The target is an aminoglycoside phosphotransferase domain-containing protein from Actinomycetes, and the chain modeled here may be just one domain of it.

Target sequence: MRRVAHTHELEVDGRLVRKRYTSWSRDEHRREWSVLQRVHRHCPGLGPEPISADLLADPPVVTMTVIDGEPLAGVLSPQETKCLAVAITTLWSVSQAGPPALDAWRDDLGYAQKLVRSPWPDADGDVAAAREAALQWWRGPDPVLLRQPPTLTVLGHGDPNLSNYLWDGRRVRIVDFEDAGISDPAAELARLAEHLSARSLDVDSFCARFEVDPIRLRAARRVWAMFWLWLFRPGGPAESRNPPGTANAQARRLLELLSEP

The site combines helical residues, including Asp108, Tyr111, Trp224, Phe227, Trp228, Trp230 and Arg241, with loops around Thr7, Ser25 and His195. The binder was a 90-residue minibinder with three helices at the interface.

Starting binder: MARLSRSERARVYRARAFLQNAVSRLVDSGRVSRRDGDALYRLLKFYADSILYTGSPDQLEAGLDELAEMVFGDDAPDDFREAAEAIEEA

In silico complex, binder last:
């Protein structure tokens, strides 16, 4: 019996994973159990098979099957890229009936505004320019667009880390559904596109595989690029441990995103 | 060249779990709105990922301090440090 490093306690025993939740006040256990059952019913094999759950225990426990494969990382082959897109669109096709809606995209906008407006006393050069461009962006049409509900919702994964997608040589499968729910497909793609795990991906080519409003997608990517810039900024929470030039690279990424109408 | 060990990654995961619980308590007490708490919760996941993807052993303590700063500013409580240092026996 083996334990695996994770936010929650994972215990692997043969072909089963027992997940004991270290935090569940946001209903992580009920959400994950419900989504595992829904995914298994509608798209068997896309994720772990749900085996059992004790949702009333303290801590709650969910038992599921092991998914073979390696987390996607780095530069993806054409086959890995295609199979990742298939896995994501397969998840999006799962029936939305049942679980509570996940309203991630609306709350992010207001919080990003707070971060960009906060003082950045050590910012200069491209970082200062990107922050000023972001402040100007808030006076334009994109924030108004993002406050509107999407025209189509999907069952989204909710956690944009590429490591949640396991490759076994022939298909991509999906794990870790504790944040999954009803979501905006533009926001789902934007979060993945801007996530550090996906920075070796040809993001524009990858996102073009999906039928998502490109204006809404670009707006959502701008929001998430602002989150990352805030983290990496001079004097910011992530500055000291990142390679030199990380903040400037992020600033240029945000400026490039903002340079399009 | 040096990457975080399994034990060091576990410290990051435990710190994230502690902070997610702290955010939930702030929301439940009304000190942070549910909307802001949800955004902070997601941002903590991204930030922890930045430590896991870009961190090295000599930067781990700074990374844990940075995680705490996201929730508490300069006033991280002593029990955060204890939770983050409670290492699983491998």
């Amino acid at each position: 019996m083996r334990r695996v490093a994770h936010t929650h306690e994972l215990e692997v025993d043969g072909r089963l994973v027992r997940k004991r939740y270290t935090s569940w006040s946001r209903d992580e256990h009920r959400r994950e159990w419900s989504v595992l059952q829904r995914v298994h019913r509608h798209c068997p094999g896309l994720g772990p098979e749900p085996i059992s759950a004790d949702l009333l225990a303290d801590p709650p426990v969910v038992t599921m099957t092991v998914i073979d494969g390696e987390p996607l990382a780095g530069v993806l082959s054409p086959q890995e890229t295609k199979c990742l897109a298939v896995a994501i669109t397969t998840l999006w096709s799962v029936s939305q009936a049942g679980p509570p809606a996940l309203d991630a995209w609306r709350d992010d906008l207001g919080y990003a505004q707070k971060l960009v407006r906060s003082p950045w006393p050590d910012a200069d050069g491209d970082v200062a320019a990107a922050r000023e461009a972001a402040l100007q962006w808030w006076r334009g049409p994109d924030p108004v667009l993002l406050r509107q509900p999407p025209t189509l919702t999907v069952l989204g994964h909710g956690d944009p880390n590429l490591s949640n997608y396991l490759w076994d040589g022939r298909r991509v499968r999906i794990v870790d559904f504790e944040d999954a729910g009803i979501s905006d497909p533009a926001a789902e793609l934007a979060r993945l596109a801007e996530h550090l795990s996906a920075r070796s991906l040809d993001v524009d080519s990858f996102c073009a595989r999906f039928e998502v409003d490109p204006i809404r997608l670009r707006a959502a990517r701008r929001v998430w690029a602002m989150f990352w810039l805030w983290l990496f900024r001079p004097g910011g929470p992530a500055e000291s441990r990142n390679p030199p030039g990380t903040a400037n690279a992020q600033a240029r990424r945000l400026l490039e995103l903002l340079s399009e109408p | 060249m040096a990457r975080l060990s399994r034990s060091e990654r576990a410290r990051v995961y435990r710190a994230r779990a502690f902070l997610q619980n702290a955010v939930s308590r702030l929301v439940d007490s009304g000190r942070v709105s549910r909307r802001d708490g949800d955004a902070l919760y997601r941002l903590l996941k991204f930030y922890a990922d930045s430590i896991l993807y870009t961190g090295s052993p000599d930067q781990l303590e700074a990374g844990l301090d940075e995680l705490a700063e996201m929730v508490f500013g300069d006033d991280a409580p002593d029990d955060f440090r204890e939770a983050a240092e409670a290492i699983e026996e491998a």

All structures here were computed, so read every effect on binding as a prediction rather than a measurement. Each step altered the parent sequence, meaning the best binder up to that point, and was compared with it.

The first step combined Phe46→Leu in the binder's second helix with Met70→Phe in its third, and outperformed the starting design in silico. Phe46 had lain against the target's Pro160, His195, Trp224 and Trp228, whereas leucine settled among Trp224, Phe227 and Trp228. Phe70 kept methionine's contact with the target's Trp230 and exchanged Leu231 for Pro237. Both new side chains suit a nonpolar surface, though their contributions could not be separated. Both were carried forward.

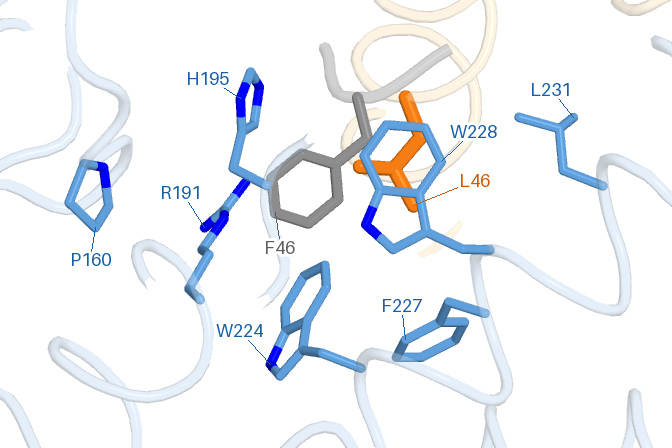
Phe46→Leu near the target's His195, Trp224, Phe227 and Trp228, with the old side chain gray, the new one orange and target residues blue. Here and below, any dashes link polar atoms that lie close in one sampled model; some don't hold up in repeat predictions, and the text doesn't count them.

Tyr13→Glu in the first helix, together with Arg42→Phe in the second, was predicted to be deleterious. Glutamate stayed beside the target's Ala5 and His6 but lost Thr7. Phe42 reached the target's Trp224 and Phe227, escaping the like charge of Arg191 at the price of a salt bridge to Asp108. Either loss could have mattered, and the parent sequence stood.

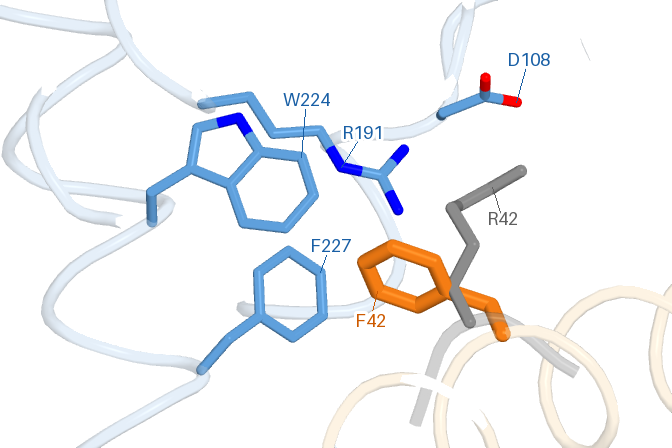
Arg42→Phe with the target's Asp108, Arg191, Trp224 and Phe227.

Asp75→Thr, in a binder loop, was computed to be neutral. Both side chains rested against the target's Pro237, a contact that apparently did not depend on the charge. The change was not kept.

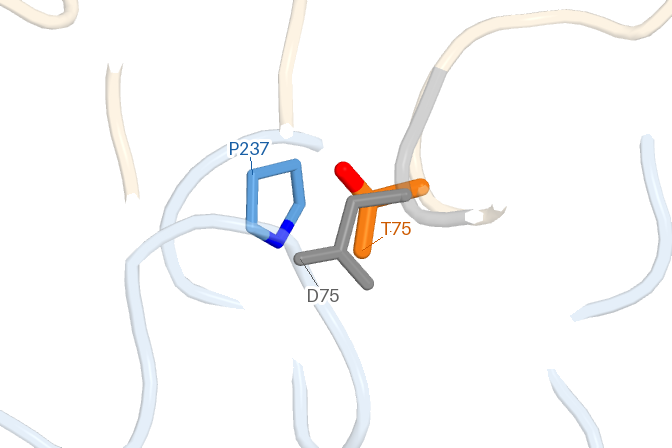
Asp75→Thr beside the target's Pro237.

With Ala39→Leu and Tyr47→Phe in the second helix and Gln59→Asn in the following loop, predicted binding was far stronger. Leucine extended alanine's contact with the target's Tyr111 to Lys114, whose long aliphatic stem can accommodate a nonpolar neighbor. Phe47 gave up tyrosine's hydrogen bond to the target's Pro237 backbone, along with contacts to Leu231 and Ala238, and lay against Pro237 and Arg241. Where Gln59 had leaned on Arg241, Asn59 hydrogen-bonded to it through the backbone. No single change could be credited, and all three entered the parent sequence.

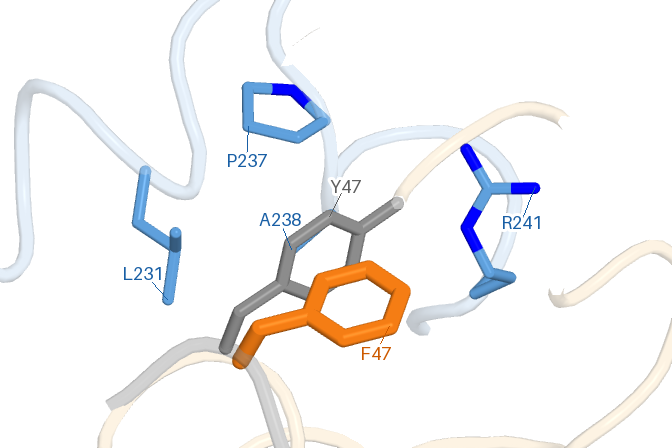
Tyr47→Phe among the target's Leu231, Pro237, Ala238 and Arg241.

Arg42→Phe, now made alone, ranked about level with the parent sequence. The salt bridge to the target's Asp108 and the proximity to Arg191 again disappeared, while the ring met Tyr111, Trp224 and Phe227. Aromatic packing plausibly made up for the lost ion pair. This cast suspicion on Tyr13→Glu in the earlier pairing, although the background had since changed. Arg42 stayed.

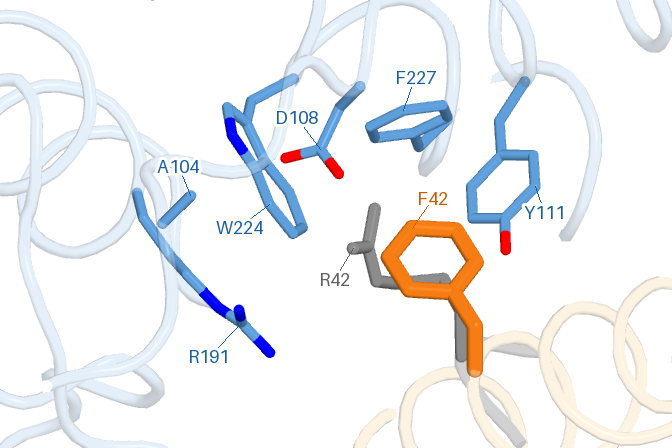
Arg42→Phe with the target's Asp108, Tyr111, Arg191, Trp224 and Phe227.

Ala62→Arg, in the loop before the binder's third helix, underperformed in silico. Alanine had only grazed the target's Arg241, and arginine lay against Ser240 instead. Farther away, the binder's Ser24 lost its hydrogen bond to the target's Ser25 backbone. A bulky side chain may have disturbed the fit, but the local contacts gave no clear explanation. Alanine was retained.

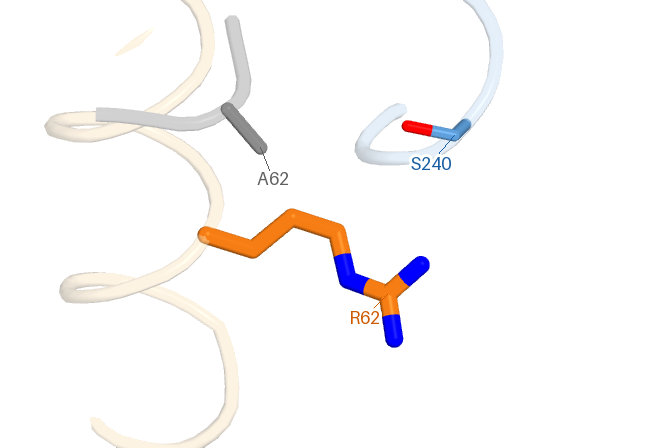
Ala62→Arg beside the target's Ser240, with the old binder superimposed on the new pose.

The next step paired Ser24→Arg in the first helix with Ala62→Met, and it ranked lower. Serine had touched the target's Ser23 and hydrogen-bonded to both the backbone and side chain of Ser25, whereas arginine merely rested against Ser25. Met62 made no more of the target's Arg241 than alanine had. The lost hydrogen bonds were a plausible cause, as was extra bulk at position 62, and neither change was adopted.

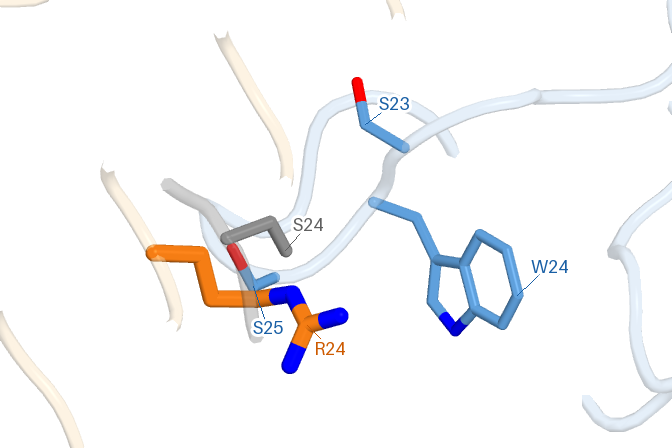
Ser24→Arg along the target's Ser23, Trp24 and Ser25.

Leu43→Met and Leu46→Met, both in the second helix, were together computed to be unfavorable. Met43 kept the target's Leu115 and Trp230 and added Phe227, while Met46 retained Trp224, Phe227 and Trp228. These contacts did not account for the decline, though methionine's flexibility may make it costlier to hold in place. Both leucines remained.

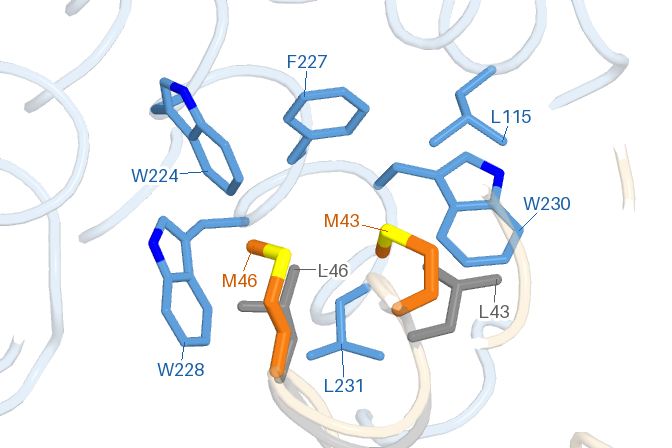
Leu43→Met and Leu46→Met against the target's Leu115, Trp224, Phe227, Trp228 and Trp230.

Predicted binding was weaker with Leu46→Lys and the third-helix change Leu67→Met. Lysine met the same target residues as leucine, Trp224, Phe227 and Trp228, but brought a charge into nonpolar surroundings, probably at a cost in desolvation. Leu67 had sat against the target's Trp230 and Pro237, while methionine found no consistent partner. Either could explain the result, and the pair was discarded.

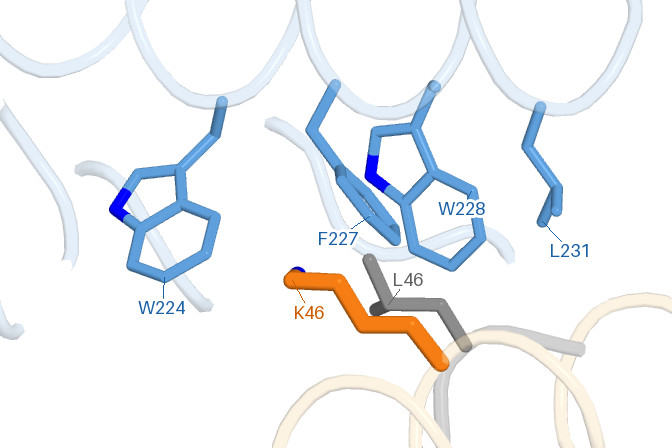
Leu46→Lys among the target's Trp224, Phe227, Trp228 and Leu231.

Asn21→Arg, in the first helix, left predicted binding essentially unchanged. Arginine preserved contact with the target's Thr22 but not asparagine's hydrogen bond to its backbone, suggesting that this bond contributed little. The parent sequence kept asparagine.

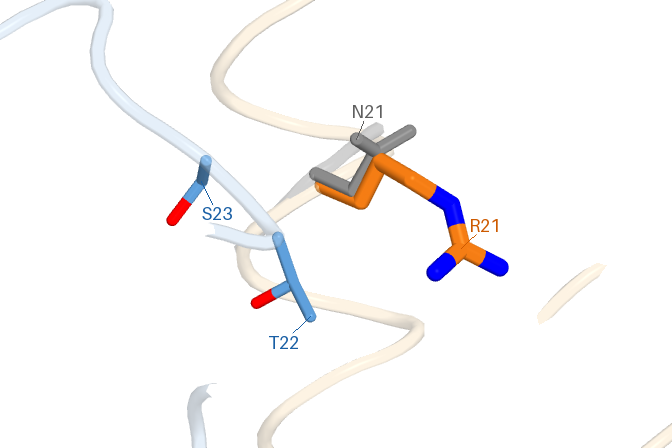
Asn21→Arg next to the target's Thr22 and Ser23.

Phe47→Trp was predicted to be beneficial. Curiously, phenylalanine had sat against the target's Pro237 and Arg241, while tryptophan only brushed those residues and Leu231. Its own contacts therefore did not explain the gain. Elsewhere, the binder's Leu46 reached the target's Leu231, Ile51 met Arg241, and Asp38 gained a hydrogen bond to Tyr111, so the larger ring may have helped by reseating the second helix. Trp47 joined the parent sequence.

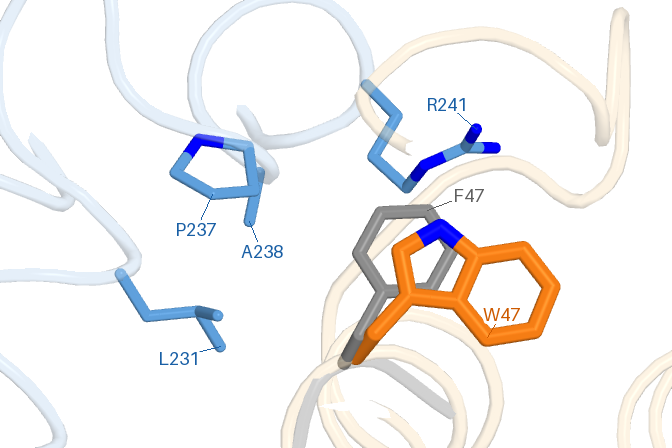
Phe47→Trp near the target's Leu231, Pro237, Ala238 and Arg241.

Ser56→Gln, in the loop after the second helix, made no appreciable difference in silico. The main-chain hydrogen bond between this position and the target's Arg241 survived, as one might expect of a bond that needs no side chain. Other backbone bonds to Arg241, including those from the binder's Asp58 and Leu60, were lost without evident penalty. Serine was left in place.

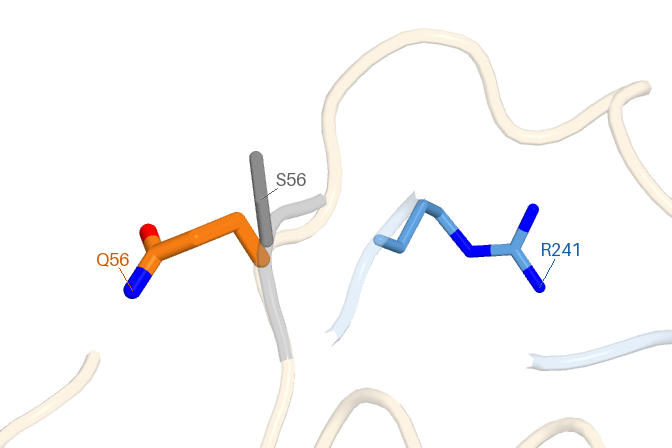
Ser56→Gln beside the target's Arg241.

A step combining Ser24→Ala, Tyr53→Glu in the second helix and Ala62→Ile ranked lower than the parent sequence. Ala24 lost serine's hydrogen bonds to the target's Trp24 and Ser25. Glu53 kept the target's Leu196 and Ser197 but lacked tyrosine's contact with His195, and Ile62 lost alanine's backbone hydrogen bond to Arg241. With something surrendered at each position, the cost could not be assigned, and none was carried forward.

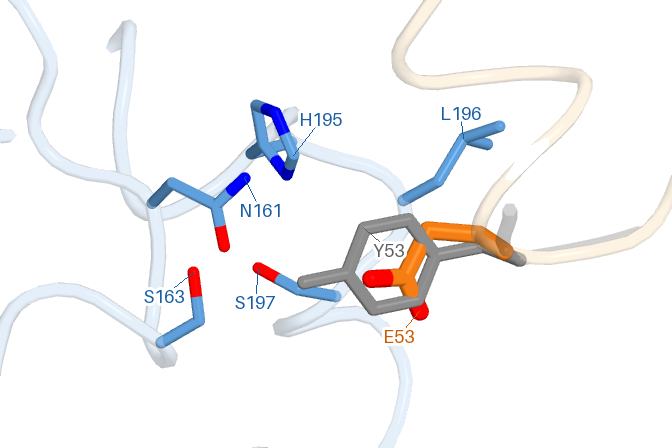
Tyr53→Glu with the target's His195, Leu196 and Ser197.

Asp38→Glu with Leu39→Arg underperformed in silico. Glutamate maintained the salt bridge to the target's Arg26 but dropped aspartate's hydrogen bond to Tyr111. Arg39 stayed against the target's Tyr111 and formed a salt bridge to Asp107, yet also placed its charge near Lys114. That repulsion may have outweighed the new ion pair, and the parent sequence was unchanged.

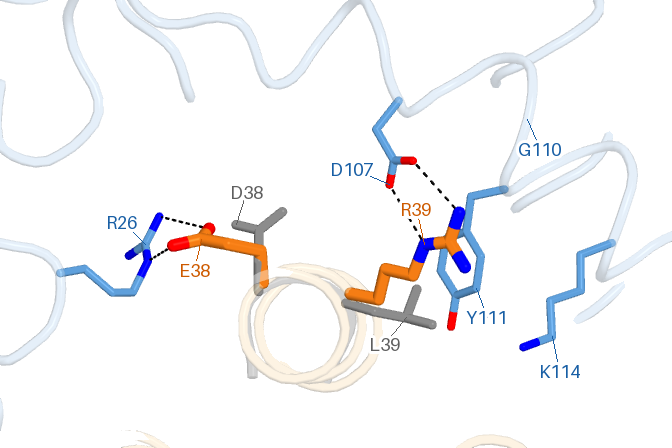
Asp38→Glu and Leu39→Arg near the target's Arg26, Asp107, Tyr111 and Lys114.

Asp38→Glu, this time with the reversions Leu46→Phe and Phe70→Met, was predicted to be neutral. Glu38 formed salt bridges to the target's Arg26 and Arg106 and rested on Tyr111. Phe46 added Trp224 to leucine's partners, Phe227, Trp228 and Leu231, while Met70 kept Lys114, Leu115 and Trp230 but lost Ser118. The early advantage of Leu46 with Phe70 may thus have depended on context, or Glu38 may have offset its loss. The result also pointed tentatively to Arg39 as the liability in the preceding step. These changes were not retained.

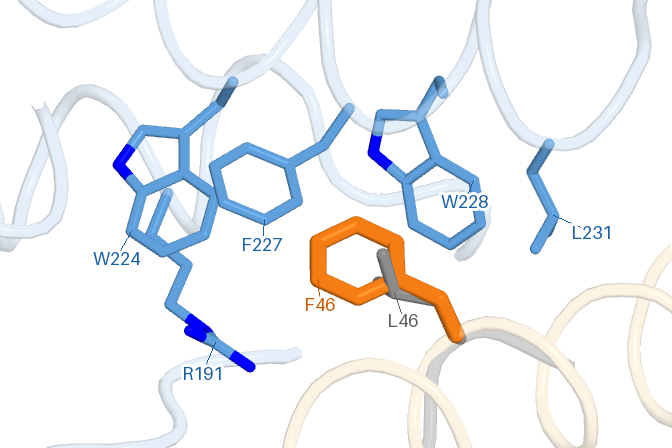
Leu46→Phe among the target's Trp224, Phe227, Trp228 and Leu231.

The best design overall was the one produced by Phe47→Trp. It differed from the start by Ala39→Leu, Phe46→Leu, Tyr47→Trp, Gln59→Asn and Met70→Phe, ranked far higher in silico, and had a confidently predicted interface.

Final binder: MARLSRSERARVYRARAFLQNAVSRLVDSGRVSRRDGDLLYRLLKLWADSILYTGSPDNLEAGLDELAEFVFGDDAPDDFREAAEAIEEA

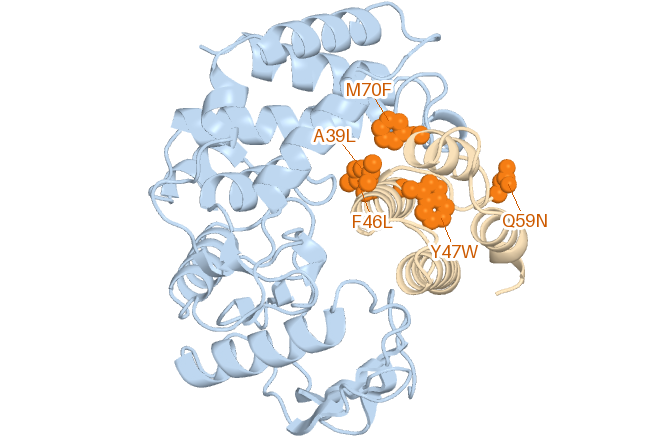
The whole final complex, with the target pale blue, the binder pale orange and the side chains that differ from the start as orange spheres.

For this target, the predictions favor a nonpolar core built on the binder's second helix. That means leucine or phenylalanine at 46 against the target's Phe227, Trp228 and Leu231, tryptophan at 47, and leucine at 39 against Tyr111. Leucines at 43 and 67, with phenylalanine or methionine at 70, cover the target's Trp230.

Around that core, the models favor keeping the binder's Ser24 for hydrogen bonds to the target's Ser25, an acidic residue at 38 facing Arg26, and tyrosines at 13 and 53. The loop containing Asn59 engages the target's Arg241 through its backbone and does best with a small alanine at 62. Binder positions 21, 42, 56 and 75 appear tolerant of the substitutions tried.

The clearest thing to avoid is bulk at binder position 62, where arginine alone weakened predicted binding and both other large residues appeared in lower-ranking designs. On the less direct evidence of combined changes, the predictions also disfavor positive charge at 39 or 46, glutamate at 13 or 53, loss of the serine at 24, and methionine in place of the leucines at 43, 46 and 67.